# Side-chain replacements in a minibinder against a methylated-DNA–[protein]-cysteine S-methyltransferase

The target was methylated-DNA–[protein]-cysteine S-methyltransferase from unclassified Candidatus Omnitrophota.

Target sequence: MTEFEKKVLREVIKIPLGQTRTYKEIAQGIGKPSSFRAVAKVLKNNPYPFFIPCHRVIYSHEKGLGGYSLGRDLKKKLLDLEKKIREELEK

Starting binder sequence: MKKLFKKLAKNLSPKNAVLFMFRIAFEYGDKGIKLAKKYRKPKYQKLLEKVKKNGPKYIENPKEFKELEKEIDKLLKE

In silico complex, binder last:
Amino acid sequence: MTEFEKKVLREVIKIPLGQTRTYKEIAQGIGKPSSFRAVAKVLKNNPYPFFIPCHRVIYSHEKGLGGYSLGRDLKKKLLDLEKKIREELEK
Amino acid sequence: MKKLFKKLAKNLSPKNAVLFMFRIAFEYGDKGIKLAKKYRKPKYQKLLEKVKKNGPKYIENPKEFKELEKEIDKLLKE
Repeated sequence: MTEFEKKVLREVIKIPLGQTRTYKEIAQGIGKPSSFRAVAKVLKNNPYPFFIPCHRVIYSHEKGLGGYSLGRDLKKKLLDLEKKIREELEK
Repeated sequence: MKKLFKKLAKNLSPKNAVLFMFRIAFEYGDKGIKLAKKYRKPKYQKLLEKVKKNGPKYIENPKEFKELEKEIDKLLKE
């Protein structure tokens, strides 16, 4: 695994339950703002399902919608349920 | 809380549901364990302690995560 790939995964692991980031925001966070397509490629091949929560990373045009990696409806459903679970856990 | 987790889990494979639970426990510690009663059993708790210990270090140690997945597979066959 390259250092670029590790940097991407280290950024994504930080995304809390019930929150999202865009691929562009991940690229910006690792100091490579023009590399958002490469970020998406890394996350497509994520070897740590759910522990590294790639489903919490979306395209800017997907804000409020499910993403493509799990199917749009499933990703949206998971993200909506995550928000409700977070609310219960933070009481 | 059981109802919310059950709702989420029915959209996931059994293995992915365990991994998601481990992720929540990684984020929220013992509060996360309350998601479902079955994850309080010692066999799940032993694996969860490994997840808490390794955490971000799994990125540096991919074989350790692969071993975790194998242990989850064994658990689900029991």

All structures and binding outcomes reported here come from computation, and none was measured experimentally.

(1) The variant L8A/F20I ranked worse than its parent, the starting design. In binder helix 1, Leu8 had touched target Leu78 and Leu81, whereas alanine reached only Leu81. In helix 2, Ile20 kept the contact of Phe20 with target Phe50 but lost Glu82. Neighbouring contacts also shifted. The smaller side chains probably covered this largely hydrophobic surface less well, although their effects were not separated.

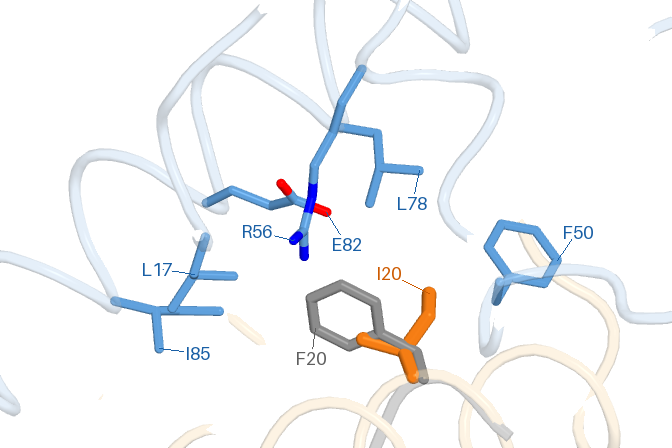
F20I near target Phe50, Leu78, Glu82 and Ile85, with the old side chain in gray, the new one in orange and target residues in blue. In every panel, a dashed line is a polar contact in that particular model; the text counts only contacts that most of the models share.

(2) I59Y/E60W, in binder helix 5, was expected to be a weaker binder than the parent. Ile59 had nestled among target Lys6, Leu9, Arg10 and Ile52; tyrosine lay against Ile13 and Phe51 instead, and the backbone hydrogen bonds from binder positions 58 and 59 to target Tyr48 disappeared. Trp60 touched target Leu9 and Arg10 but could not reproduce the glutamate's salt bridges to Lys6 and Arg10. The aromatic contacts apparently did not make up for these losses.

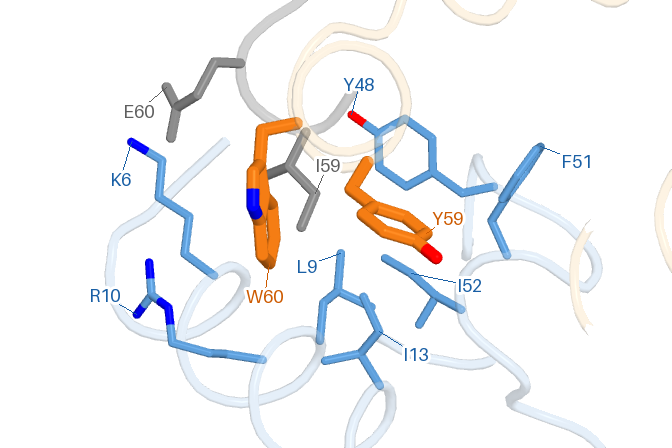
I59Y/E60W near target Lys6, Arg10, Ile13, Tyr48 and Phe51, with the old binder laid onto the new pose.

(3) F20V/E27F ranked far worse, and the binder could not be placed reliably on the target. In the parent's helix 2, Phe20 met target Phe50 and Glu82, while Glu27 formed a salt bridge with target Arg56 and a hydrogen bond to the Leu17 backbone. Phenylalanine can make neither polar interaction, and valine offers less surface than a ring, so both replacements may have contributed.

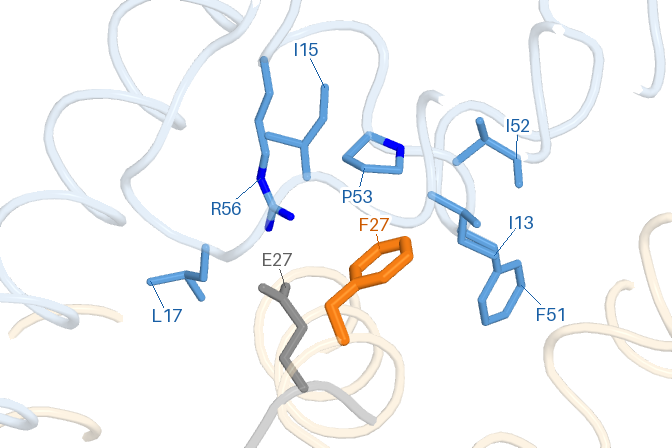
E27F with target Ile15, Leu17, Pro53 and Arg56.

(4) A far weaker binder was also predicted for L12W/E27Q, which gave no dependable bound arrangement. Leu12, in the loop after binder helix 1, had rested against target Phe50 and Leu78, where tryptophan may have been too bulky. Glutamine at position 27 preserved size and hydrogen-bonding capacity but lacked the charge to pair with target Arg56.

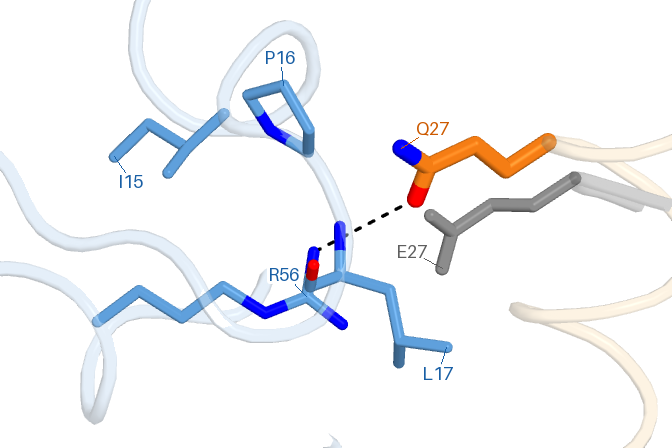
E27Q beside target Ile15, Pro16, Leu17 and Arg56.

(5) With R23I/F26I in helix 2, the design ranked far worse. Binder Arg23 had hydrogen-bonded to the backbone of target Ile13, Ile15 and Phe51 while lying along Phe50, Phe51 and Pro53. Isoleucine retained only the contacts with the phenylalanines. Binder Phe26 had touched target Ile13 and Phe51, but Ile26 made no lasting contact. Losing the arginine's hydrogen bonds was a plausible cause, though the ring was lost at the same time.

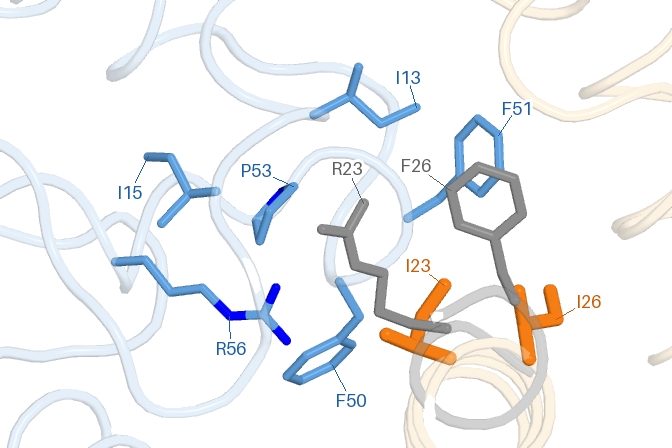
R23I/F26I among target Ile13, Ile15, Phe50, Phe51, Pro53 and Arg56.

(6) The single replacement E27R ranked far worse than the parent. The salt bridge to target Arg56 and the hydrogen bond to the Leu17 backbone were lost, and the new arginine only grazed Ile13. Binder Arg23 also lost its hydrogen bond to target Ile15. This suggested that a site flanked by target Arg56 and binder Arg23 suited a negative charge much better than another positive one.

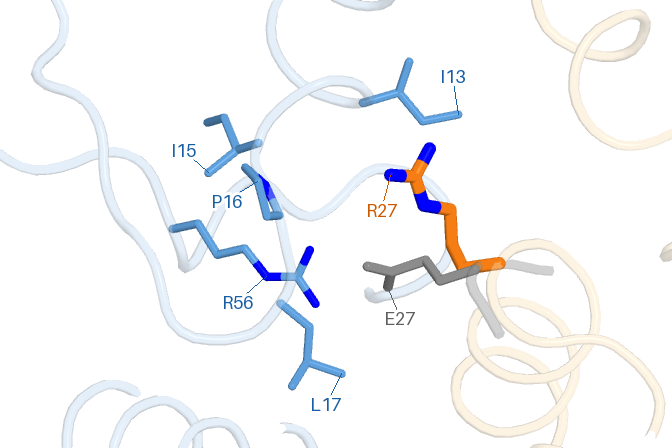
E27R with target Ile13, Ile15, Leu17 and Arg56.

(7) K41N/P62E ranked better and replaced the starting design as the parent. Binder position 41, in a loop, had no persistent target contact as either lysine or asparagine. In helix 6, Pro62 had touched only target Tyr48, whereas the longer glutamate also reached Pro47. That wider contact offered the more direct explanation, but an indirect effect of Asn41 could not be excluded.

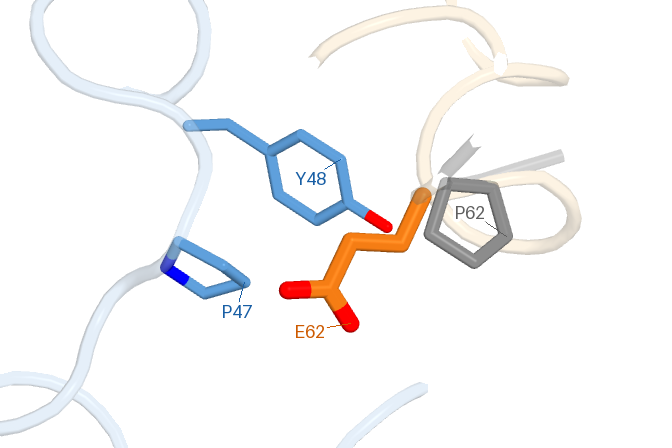
P62E beside target Pro47 and Tyr48.

(8) R23F/I59M was expected to be a far weaker binder than the new parent, and its position on the target was uncertain. A phenyl ring at binder position 23 could not donate the arginine's hydrogen bonds to the target backbone. The flexible Met59 may also have fitted less well than isoleucine against target Leu9 and Ile52. As in variant 5, the effect of removing Arg23 was not isolated.

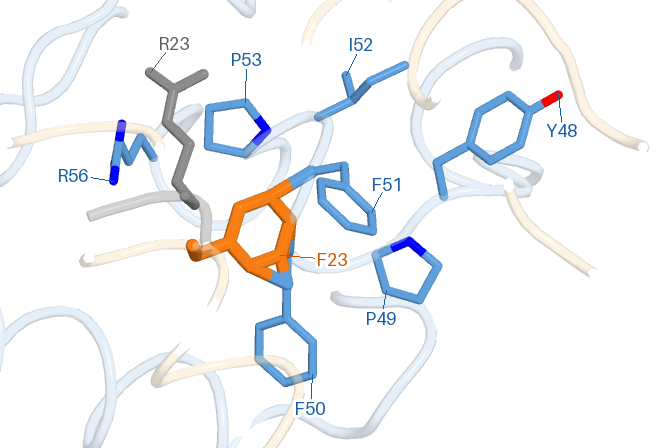
R23F near target Phe50, Phe51, Pro53 and Arg56.

(9) The helix 2 pair F20I/Y28E ranked far worse and yielded no trustworthy complex. Binder Tyr28 had lain against target Leu17 and Leu89 and hydrogen-bonded to Glu90. Glutamate removed the ring and would have put a negative charge near that target carboxylate. F20I had accompanied a smaller decline in variant 1, which pointed toward Y28E as an added liability, although the backgrounds differed.

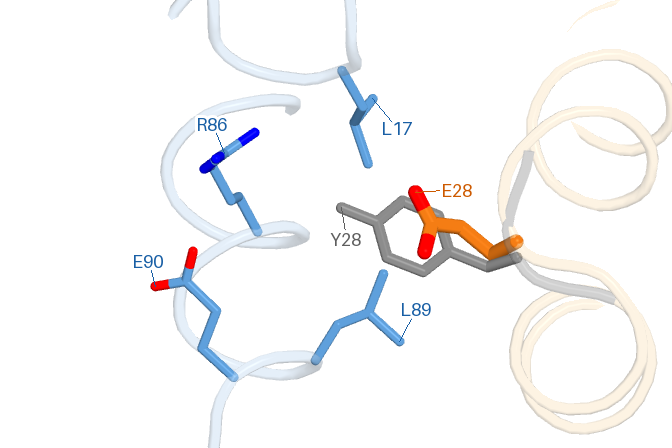
Y28E with target Leu17, Arg86, Leu89 and Glu90.

(10) For K7E/E62N, the prediction was a weaker binder. In helix 1, Lys7 had touched target Leu81, while Glu7 did not consistently reach the target. Asn62 stayed against target Tyr48 but gave up Pro47, the contact acquired in variant 7. This fitted a benefit from the longer side chain at position 62, without showing which replacement caused the decline.

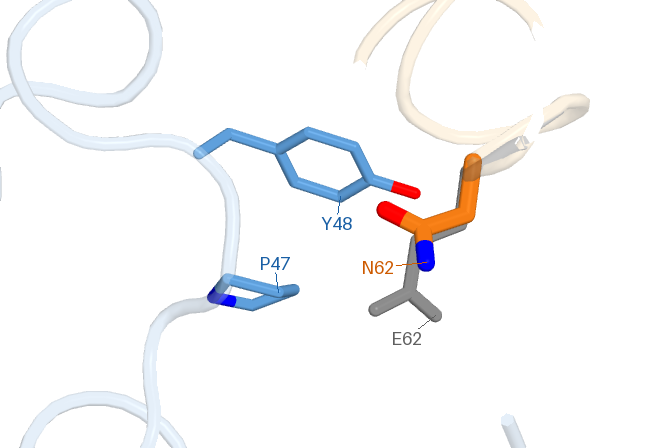
E62N next to target Pro47 and Tyr48.

(11) M1K/E27N ranked far worse, with no reliable binding geometry. The binder's terminal Met1 had sat near target Glu88, where a lysine would seem chemically tolerable. Asn27, shorter than glutamate and uncharged, could not form the salt bridge to target Arg56. Given variant 6, this was the likelier source of the loss.

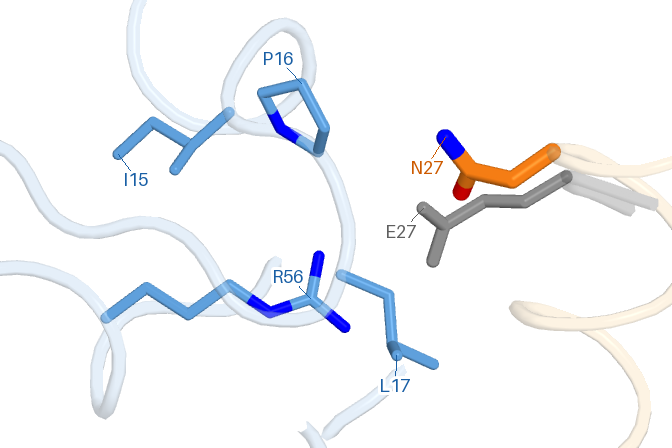
E27N near target Ile15, Pro16, Leu17 and Arg56.

(12) N11L was expected to be a stronger binder and became the parent. At the end of binder helix 1, Asn11 had touched only target Leu74; leucine kept that contact and added Lys77. A nonpolar side chain probably suited both Leu74 and the aliphatic stem of Lys77. Among other shifts, binder Leu4 gained target Leu81, binder Leu8 lost target Leu78, and binder Lys7 came close to the similarly charged target Lys84.

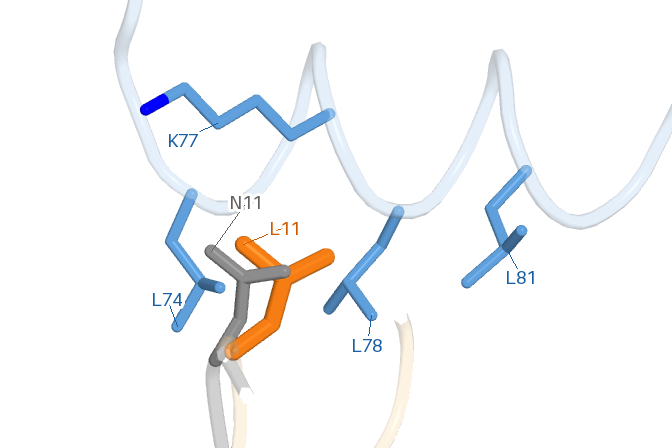
N11L among target Leu74, Lys77, Leu78 and Leu81.

(13) On its own, E27I ranked far worse and left the binder without a credible placement. Isoleucine might have complemented the side chain of target Leu17, but it could neither hydrogen-bond to that residue's backbone nor pair with Arg56. The result implied that hydrophobic contact could not substitute for the polar interactions of binder Glu27.

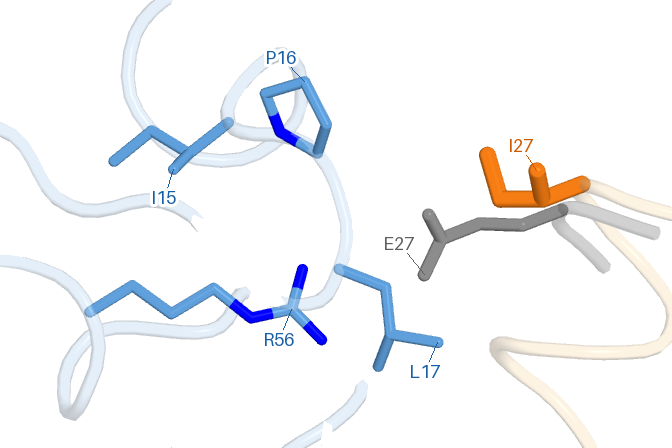
E27I with target Ile15, Pro16, Leu17 and Arg56.

(14) K7E/G32A ranked better and was carried forward. Binder Glu7 kept the contact with target Leu81 while removing the positive charge near Lys84. In helix 3, position 32 only brushed target Leu89 before and after, though alanine generally favors a helix more than glycine does. Either effect may have helped. K7E had also been part of the lower-ranked variant 10, but with a different partner and in a parent lacking the close approach to Lys84.

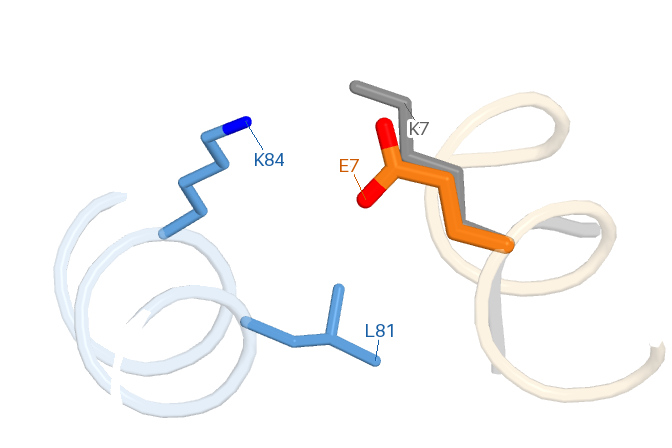
K7E beside target Leu81 and Lys84.

(15) F26Y left the ranking essentially unchanged, and the parent was retained. Both rings at this helix 2 position rested against target Phe51. The added hydroxyl formed no hydrogen bond to the target, so it appeared to be tolerated without contributing.

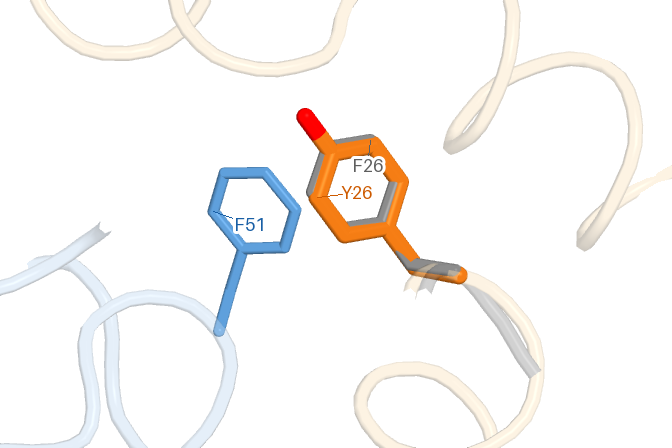
F26Y next to target Phe51.

(16) E60D ranked about level with the parent and was not adopted. The shorter acid in binder helix 5 gave up some packing against target Lys6 but preserved the salt bridges to Lys6 and Arg10. Together with variant 2, this suggested that charge mattered more here than side-chain length.

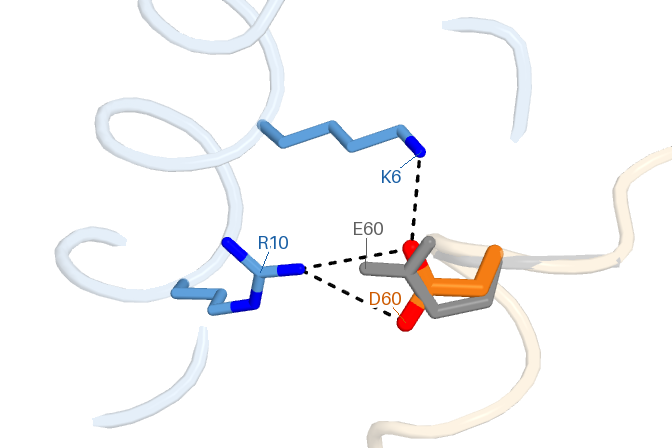
E60D with target Lys6 and Arg10.

(17) Predicted binding was about the same for L11V, so leucine was kept. Binder Val11 still met target Leu74 but no longer reached Lys77, while binder Met1 gained target Ile85. The benefit in variant 12 may therefore have come more from a nonpolar group beside Leu74 than from the contact with Lys77.

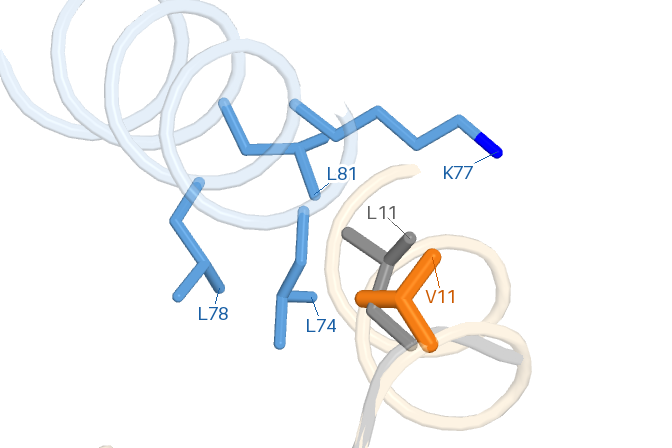
L11V near target Leu74, Lys77, Leu78 and Leu81.

(18) L12A/E69I ranked far worse than the parent. Binder Leu12 had sat among target Phe50, Leu74 and Leu78, and alanine maintained none of these contacts. In helix 6, Glu69 had only skimmed target Pro49, and isoleucine made no stable contact. Vacating the hydrophobic site at position 12 was the more probable cause, although it was not tested alone.

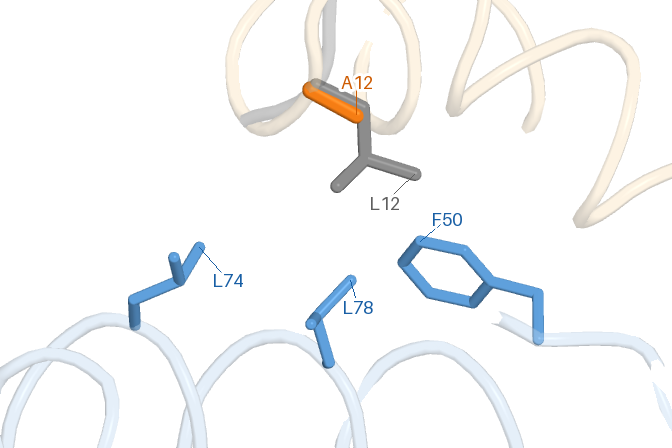
L12A among target Phe50, Leu74 and Leu78.

The best design overall was variant 14, which carried K7E/N11L/G32A/K41N/P62E. It ranked far better than the starting design, and its interface was predicted with confidence.

Final binder sequence: MKKLFKELAKLLSPKNAVLFMFRIAFEYGDKAIKLAKKYRNPKYQKLLEKVKKNGPKYIENEKEFKELEKEIDKLLKE

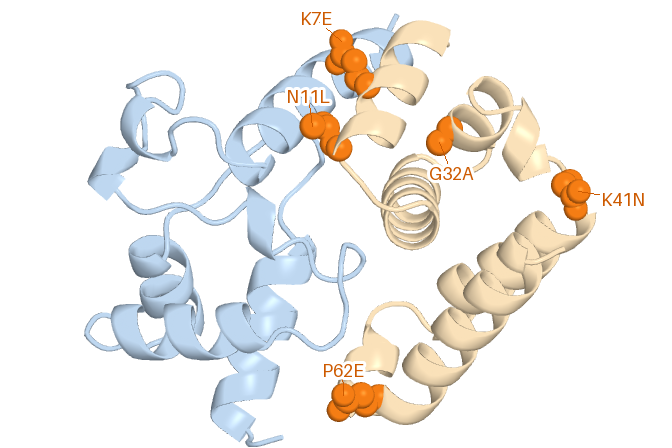
The final complex, with the target in pale blue, the binder in pale orange and side chains that differ from the start as orange spheres.

Against this target, the predictions favor a polar anchor on binder helix 2 with hydrophobic packing around it. The firmest preference is for Glu27, which pairs with target Arg56 and hydrogen-bonds to the Leu17 backbone; every variant that replaced it ranked far worse. Binder Arg23, bonded to the target backbone at Ile13, Ile15 and Phe51, and binder Tyr28, bonded to target Glu90, also appear important, on evidence from paired replacements.

Along the target surface formed by Phe50, Leu74, Leu78 and Leu81, the predictions favor substantial nonpolar side chains, as in binder Leu8, Leu12 and Phe20, with leucine or valine at position 11. Binder position 26 accepts phenylalanine or tyrosine against target Phe51. Further along the binder, Ile59 suits the site by target Leu9 and Ile52, and either acid at position 60 complements target Lys6 and Arg10. Binder Glu62 near target Pro47 and binder Glu7 near target Lys84 are favored more tentatively, because neither was introduced alone. The changes to avoid are neutralizing or reversing the charge at position 27 and, with less certainty, making position 23 hydrophobic, shrinking positions 8, 12 or 20, placing an acid at 28, or putting large aromatic residues at 59 and 60.